Mutating a minibinder against a bacterial cysteine hydrolase

The target is a bacterial cysteine hydrolase, possibly just one domain of the full protein. The site is a largely hydrophobic stretch of strand, flanked by short helices and loops that carry acidic side chains. Every structure and binding effect described here is computed, and none has been measured.

Target sequence: MEIEKNSALLVIDIQQEDFLLKGLKVDTLYLIGGLTDVCIHYTAVDAHQHDYHLRVVTDAVAGSSEEAHRYALKAIQYLQRDALITVKDVEDE

Starting binder, 90 residues: SSLRAIFPRVRDAIRRVFARVLGVTDIPDEQLDAMIFAGLFGGRKPAALPVPGPDASPEERREARRRLRRYLDRRARESQRYFDPFLAAQ

Initially, the binder's first helix lays V10, A13, I14, V17 and F18 across a target surface that includes L9, I32, A60 and V87, while its R16 and R20 reach the target's E91. Binder L49 and V51 pair backbone to backbone with target L9 and S7. Each trial mutates the parent sequence, meaning the best binder so far, and is compared with it.

Trial 1 is M to P at position 35, and this variant is predicted to bind as well as the parent sequence. In the binder's second helix, methionine rests on target V11 and I32. Proline keeps V11 and loses I32, while backbone hydrogen bonds form to target G34, perhaps compensating. The methionine stays.

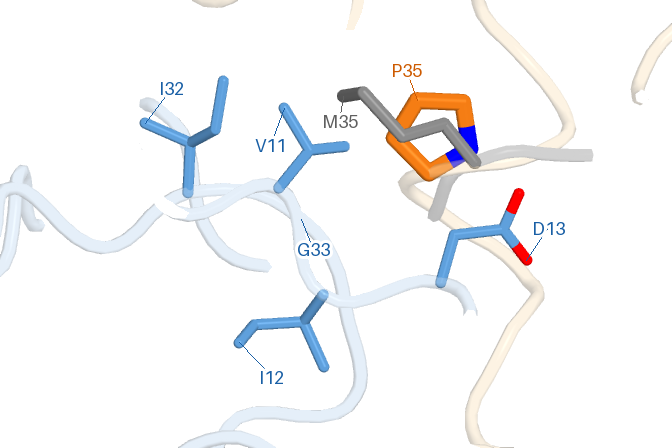
M to P at position 35 beside target V11, I32 and G33, with the old side chain gray, the new one orange and target residues blue. These views use one predicted model apiece and draw its polar contacts as dashes; only those that persist from model to model count as bonds in the text.

In trial 2, A to Q at position 13 leaves predicted binding as it is. Alanine, on the first helix, touches target A60, and glutamine extends to D59 and V87 as well. There seems to be room for a longer side chain but no reward for this one, so it is not kept.

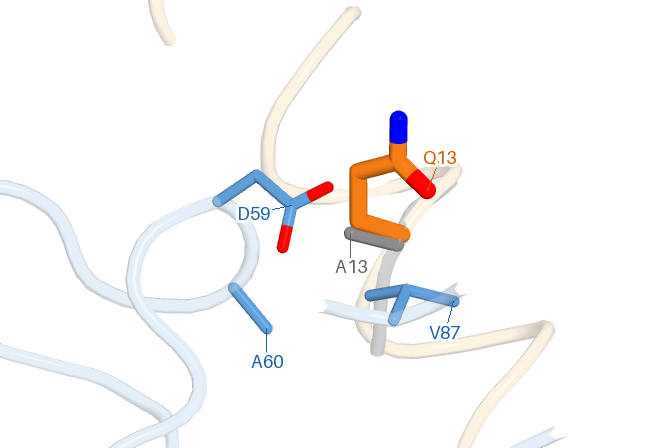
A to Q at position 13, with target D59, A60 and V87.

Trial 3 combines R to H at position 16 with A to R at position 48, and the model suggests that this severely hinders recognition. No reliable pose emerges. Histidine is shorter than arginine and mostly uncharged, so it may forfeit the salt bridge to target E91. The new arginine, meanwhile, puts bulk and charge where the binder's strand met target L21. Either could be responsible, and both are dropped.

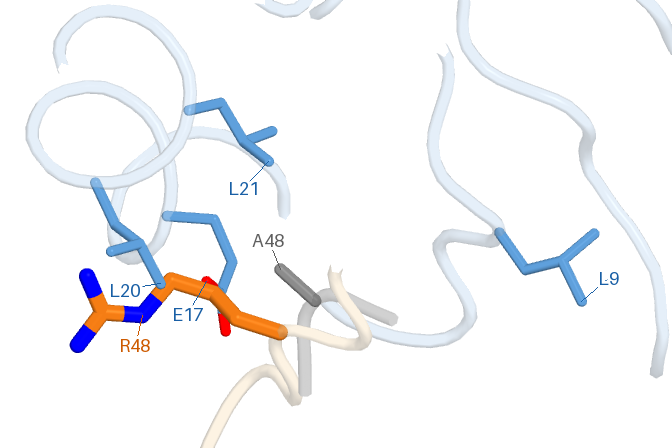
A to R at position 48, laid onto the earlier design's pose, with target L9, E17, L20 and L21.

Trial 4 pairs L to F at position 3 with I to F at position 14, and the predicted consequence for complex formation is a loss. Position 3 goes from grazing the target to making no lasting contact. The ring at 14 adds target I32 and G33 to isoleucine's contact with A60, but binder V10 comes away from target A60, V61 and A62. Crowding is plausible, though the pair cannot be separated. Neither is retained.

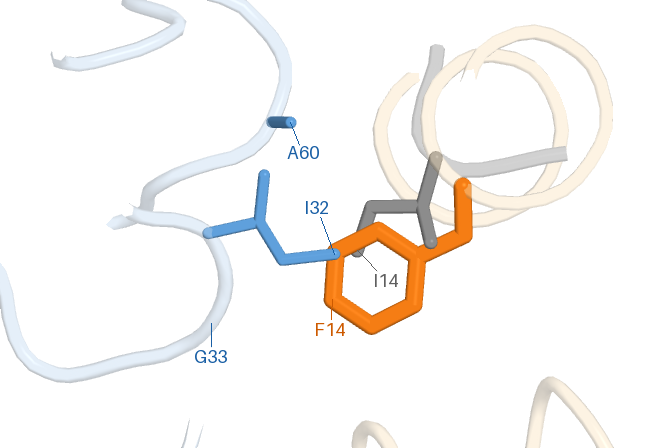
I to F at position 14, with target I32, G33 and A60.

Trial 5 is R to K at position 67, which computationally binds on a par with the parent sequence. This arginine on the third helix only brushes target L20, and lysine makes no consistent contact. Swapping like charges at the fringe apparently matters little, and the arginine remains.

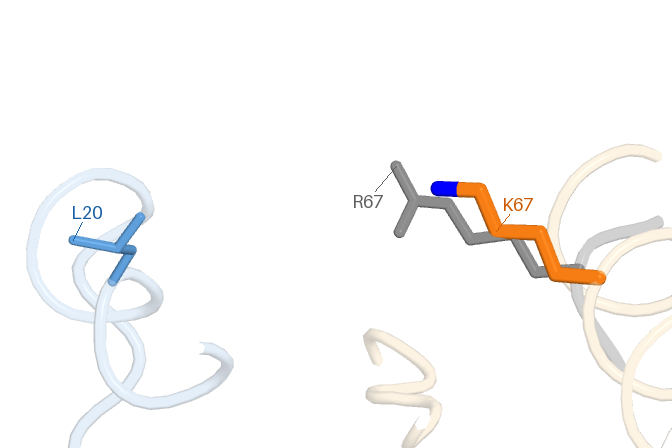
R to K at position 67, near target L20.

In trial 6, carrying L to I at position 3 and L to R at position 49, the binder is expected to attach far less firmly. The complex can no longer be modelled with confidence. Binder L3 was peripheral, whereas L49 lay against target L9 and hydrogen-bonded to its backbone. A charge on that greasy strand is the likelier culprit, although it is not tested alone. Both mutations are discarded.

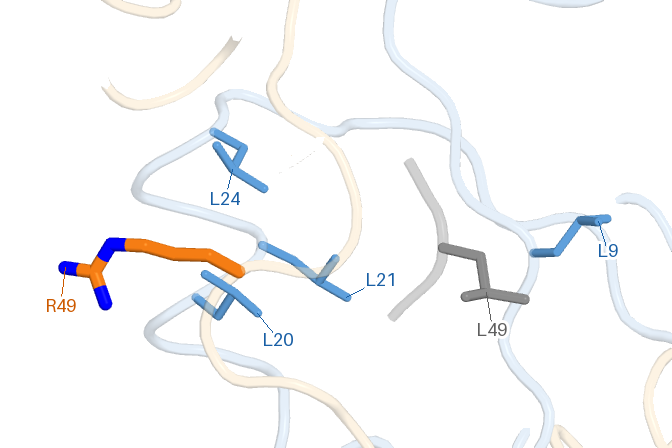
L to R at position 49, laid onto the earlier design's pose, with target L9, L20, L21 and L24.

Trial 7, V to Q at position 51, gives a much weaker predicted binder than the parent sequence. Valine pairs with the backbone of target S7 and nestles against S7, A8 and L9, while glutamine yields no dependable pose. Valine's branched, nonpolar side chain favors an extended backbone, so it probably secures this end of the pairing. It stays.

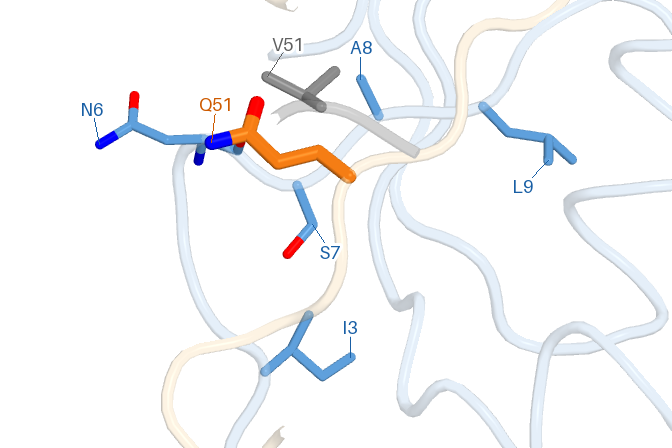
V to Q at position 51, with target S7, A8 and L9.

In trial 8, R to Y at position 44 does nothing appreciable to predicted binding. The arginine sits in a binder loop and just skims target I12, and tyrosine finds no stable partner. An aromatic ring presumably needs a surface to lie on before it can help. The parent sequence is unchanged.

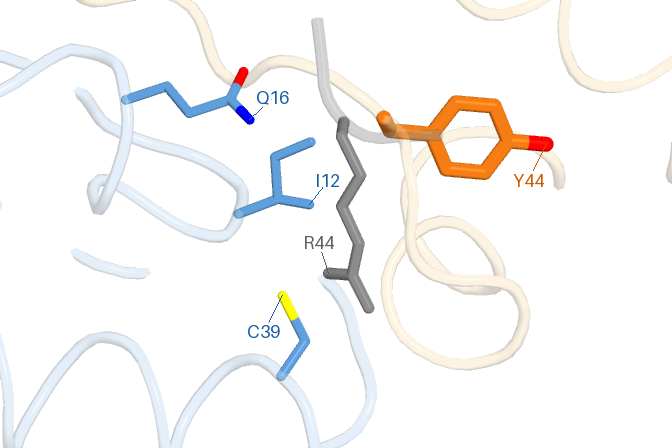
R to Y at position 44, with target I12, Q16 and C39.

Trial 9 is V to D at position 17, which the model suggests badly impairs recognition. Valine faces target L9 and V87 from the first helix, and with aspartate no credible pose is found. Burying a carboxylate among hydrocarbons strips away its water and offers nothing in return, which likely explains the result. Valine is kept.

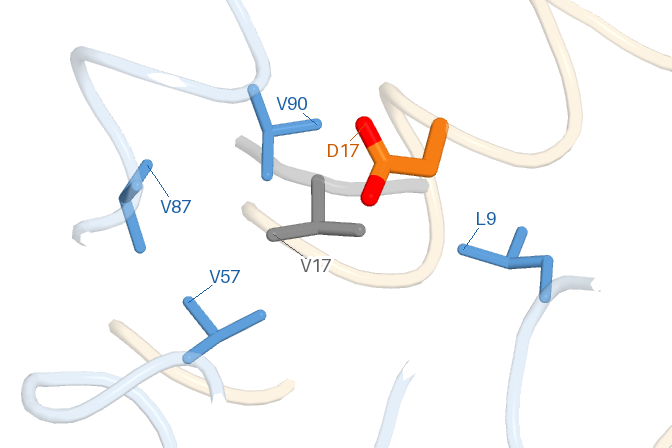
V to D at position 17, with target L9, V57, V87 and V90.

Trial 10 is P to G at position 46, and the computed effect on complex formation is a gain. Proline, in the loop before the binder's strand, hardly reaches target I12. Glycine makes a backbone hydrogen bond with target D13, and the pose shifts. Binder F18 trades target L9 for L10 and I12, binder L22 picks up L10, and binder L49 now pairs with L10 instead of L9. Glycine supplies flexibility and the backbone NH that proline lacks, which may allow this new alignment. This becomes the parent sequence.

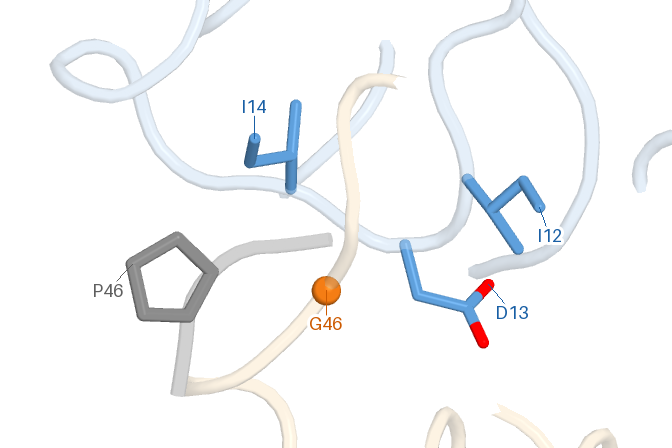
P to G at position 46, with the old binder laid onto the new pose beside target I12, D13 and I14.

Trial 11 joins R to M at position 9 with R to E at position 16, and computationally the binder fares far worse than the parent sequence. Position 9 only grazes target D59 either way. Glutamate at 16 still touches target V87 but loses the salt bridge to E91. The pose moves, and binder R20 gives up its hydrogen bonds to the backbone of target E91 and E93. Repulsion between glutamates is a reasonable suspect, though both mutations remove positive charge. Neither is carried forward.

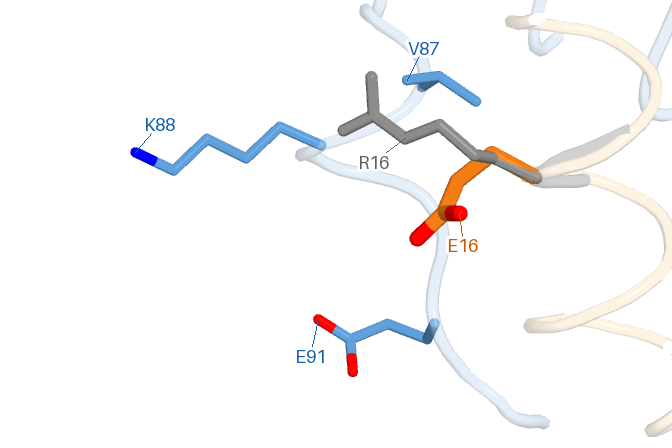
R to E at position 16, with target V87, K88 and E91.

In trial 12, carrying I to W at position 14, the binder is predicted to hold much less firmly. Isoleucine now sits on target I32 and A60. Tryptophan adds V11, G33 and a hydrogen bond to the A60 backbone, but binder V10 loses target A60, and binder A13 loses D59 and V87. As with phenylalanine, a big ring seems to gain its own contacts by prying its neighbors away. Isoleucine stays.

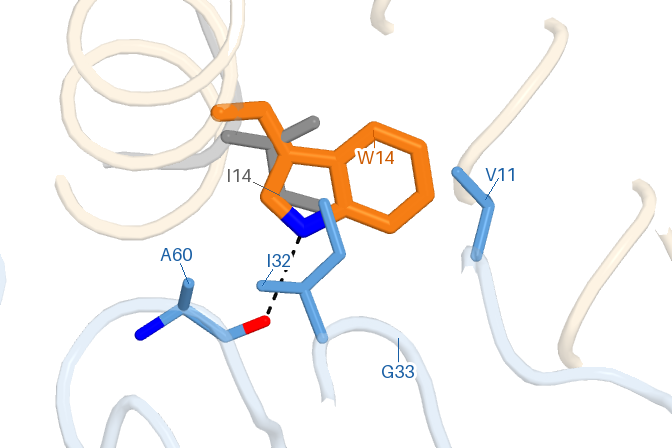
I to W at position 14, with target V11, I32, G33 and A60.

Trial 13 is A to R at position 48 alone, and the variant is modelled as about equal to the parent sequence. Alanine makes only glancing contact in the current pose, whereas arginine lies against target L9 and I14. This tolerance casts suspicion on the histidine in trial 3, but the pose has changed since then, so the question stays open. The mutation is not adopted.

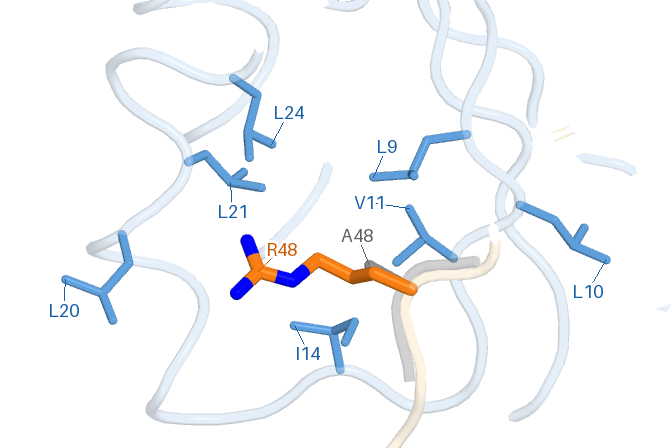
A to R at position 48, with target residues including L9, L10, V11 and I14.

In trial 14, R to Y at position 16 weakens predicted binding. Tyrosine still lies against target V87 and E91 but cannot form the salt bridge, and binder V17 and F18 slip back onto target L9. This isolates position 16 and suggests that its positive charge matters, consistent with the histidine and glutamate variants. Arginine is retained.

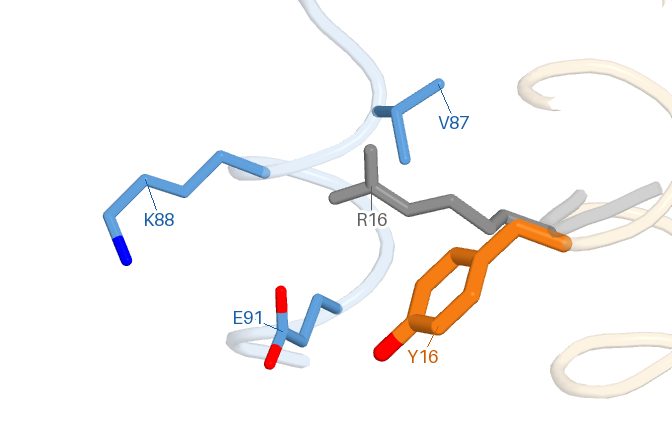
R to Y at position 16, with target V87, K88 and E91.

Trial 15 is L to G at position 49, and the model suggests that it hinders recognition. Leucine pairs with the backbone of target L10. Glycine pairs with L9 instead, and binder F18 likewise moves from L10 to L9. Glycine is a poor strand former and may let the alignment slide. Together with the arginine variant, this hints that the position suits a nonpolar, strand-friendly residue. Leucine remains.

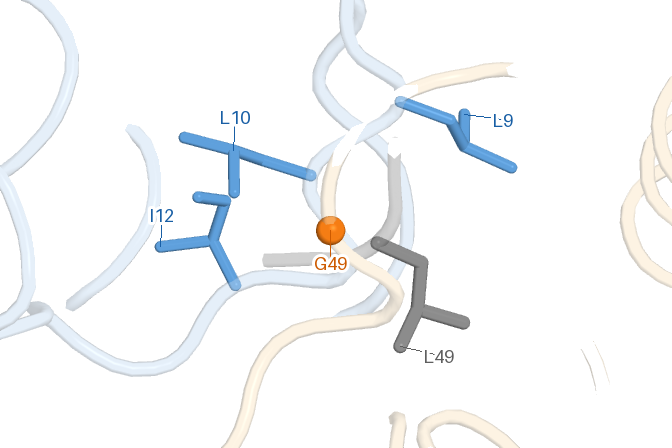
L to G at position 49, with target L9, L10 and I12.

Trial 16 is L to Y at position 22, and the predicted result for complex formation is a gain. Both side chains rest on target L10 from the first helix, and some contacts elsewhere disappear, including binder V17 with target I32. The ring may cover L10 better, but the contacts do not really explain the improvement. Tyrosine joins the parent sequence.

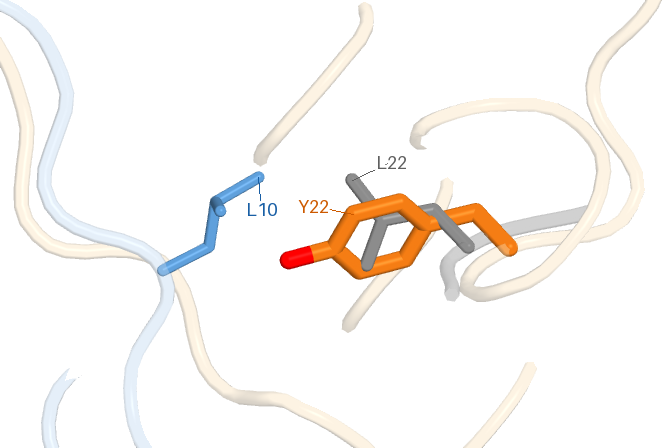
L to Y at position 22, with target L10.

Trial 17 combines V to Q at position 10 with V to L at position 21, and computationally the binder compares favorably with the parent sequence. Glutamine keeps valine's contact with target A60, and its amide adds hydrogen bonds to the backbone of G33 and A60. At 21, valine scarcely reached target V90, while the longer leucine settles against V90 and Y30. Binder K45 also gains a salt bridge to target E17. Both mutations look useful, but neither can be credited alone, and both are kept.

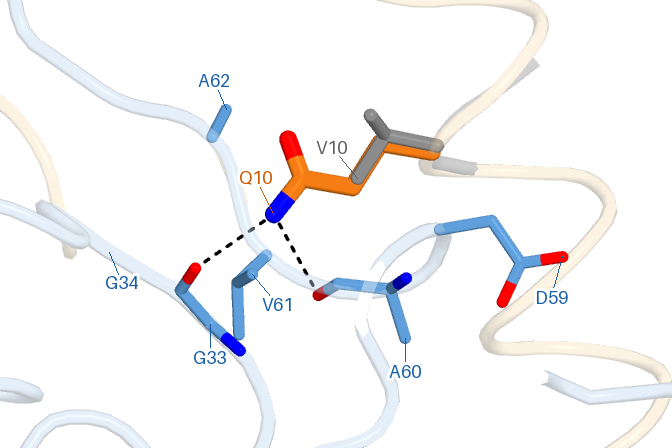
V to Q at position 10, with target residues including G33, G34, D59 and A60.

The best design overall carries V to Q at position 10, V to L at position 21, L to Y at position 22 and P to G at position 46. It is predicted to bind far better than the starting binder, with a confidently modelled interface.

Final sequence: SSLRAIFPRQRDAIRRVFARLYGVTDIPDEQLDAMIFAGLFGGRKGAALPVPGPDASPEERREARRRLRRYLDRRARESQRYFDPFLAAQ

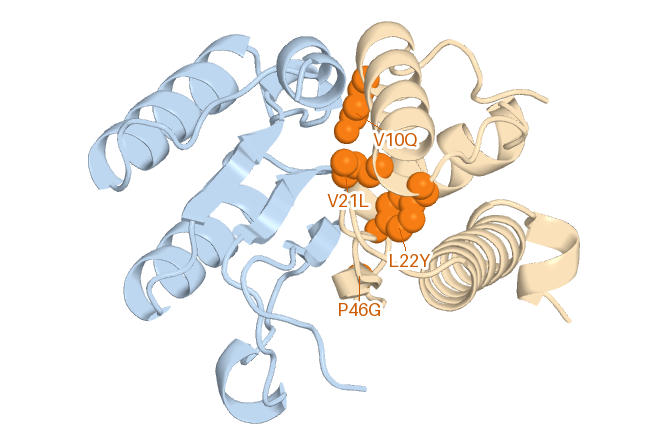
The final complex, with the target pale blue, the binder pale orange and the side chains that differ from the start as orange spheres.

For this target, the predictions favor a binder that pairs with the exposed strand and covers the neighboring hydrophobic surface with a helix. Binder A47, L49 and V51 hydrogen-bond to the backbone of target I12, L10 and A8, with nonpolar side chains preferred at 49 and 51 and glycine preferred over proline at 46. On the helix, binder I14, V17, F18, L21 and Y22 cover target L10, I12, Y30, I32, A60 and V90.

Around that core, the predictions favor arginine at 16 for the salt bridge to target E91, with binder R20 holding the nearby backbone. Glutamine at 10, alongside leucine at 21, suits the exposed backbone of target G33 and A60. They argue against large rings at 14, a buried acid at 17, loss of the positive charge at 16, glycine or probably arginine at 49, and glutamine at 51. Extra contacts count for little when they cost the neighboring residues theirs.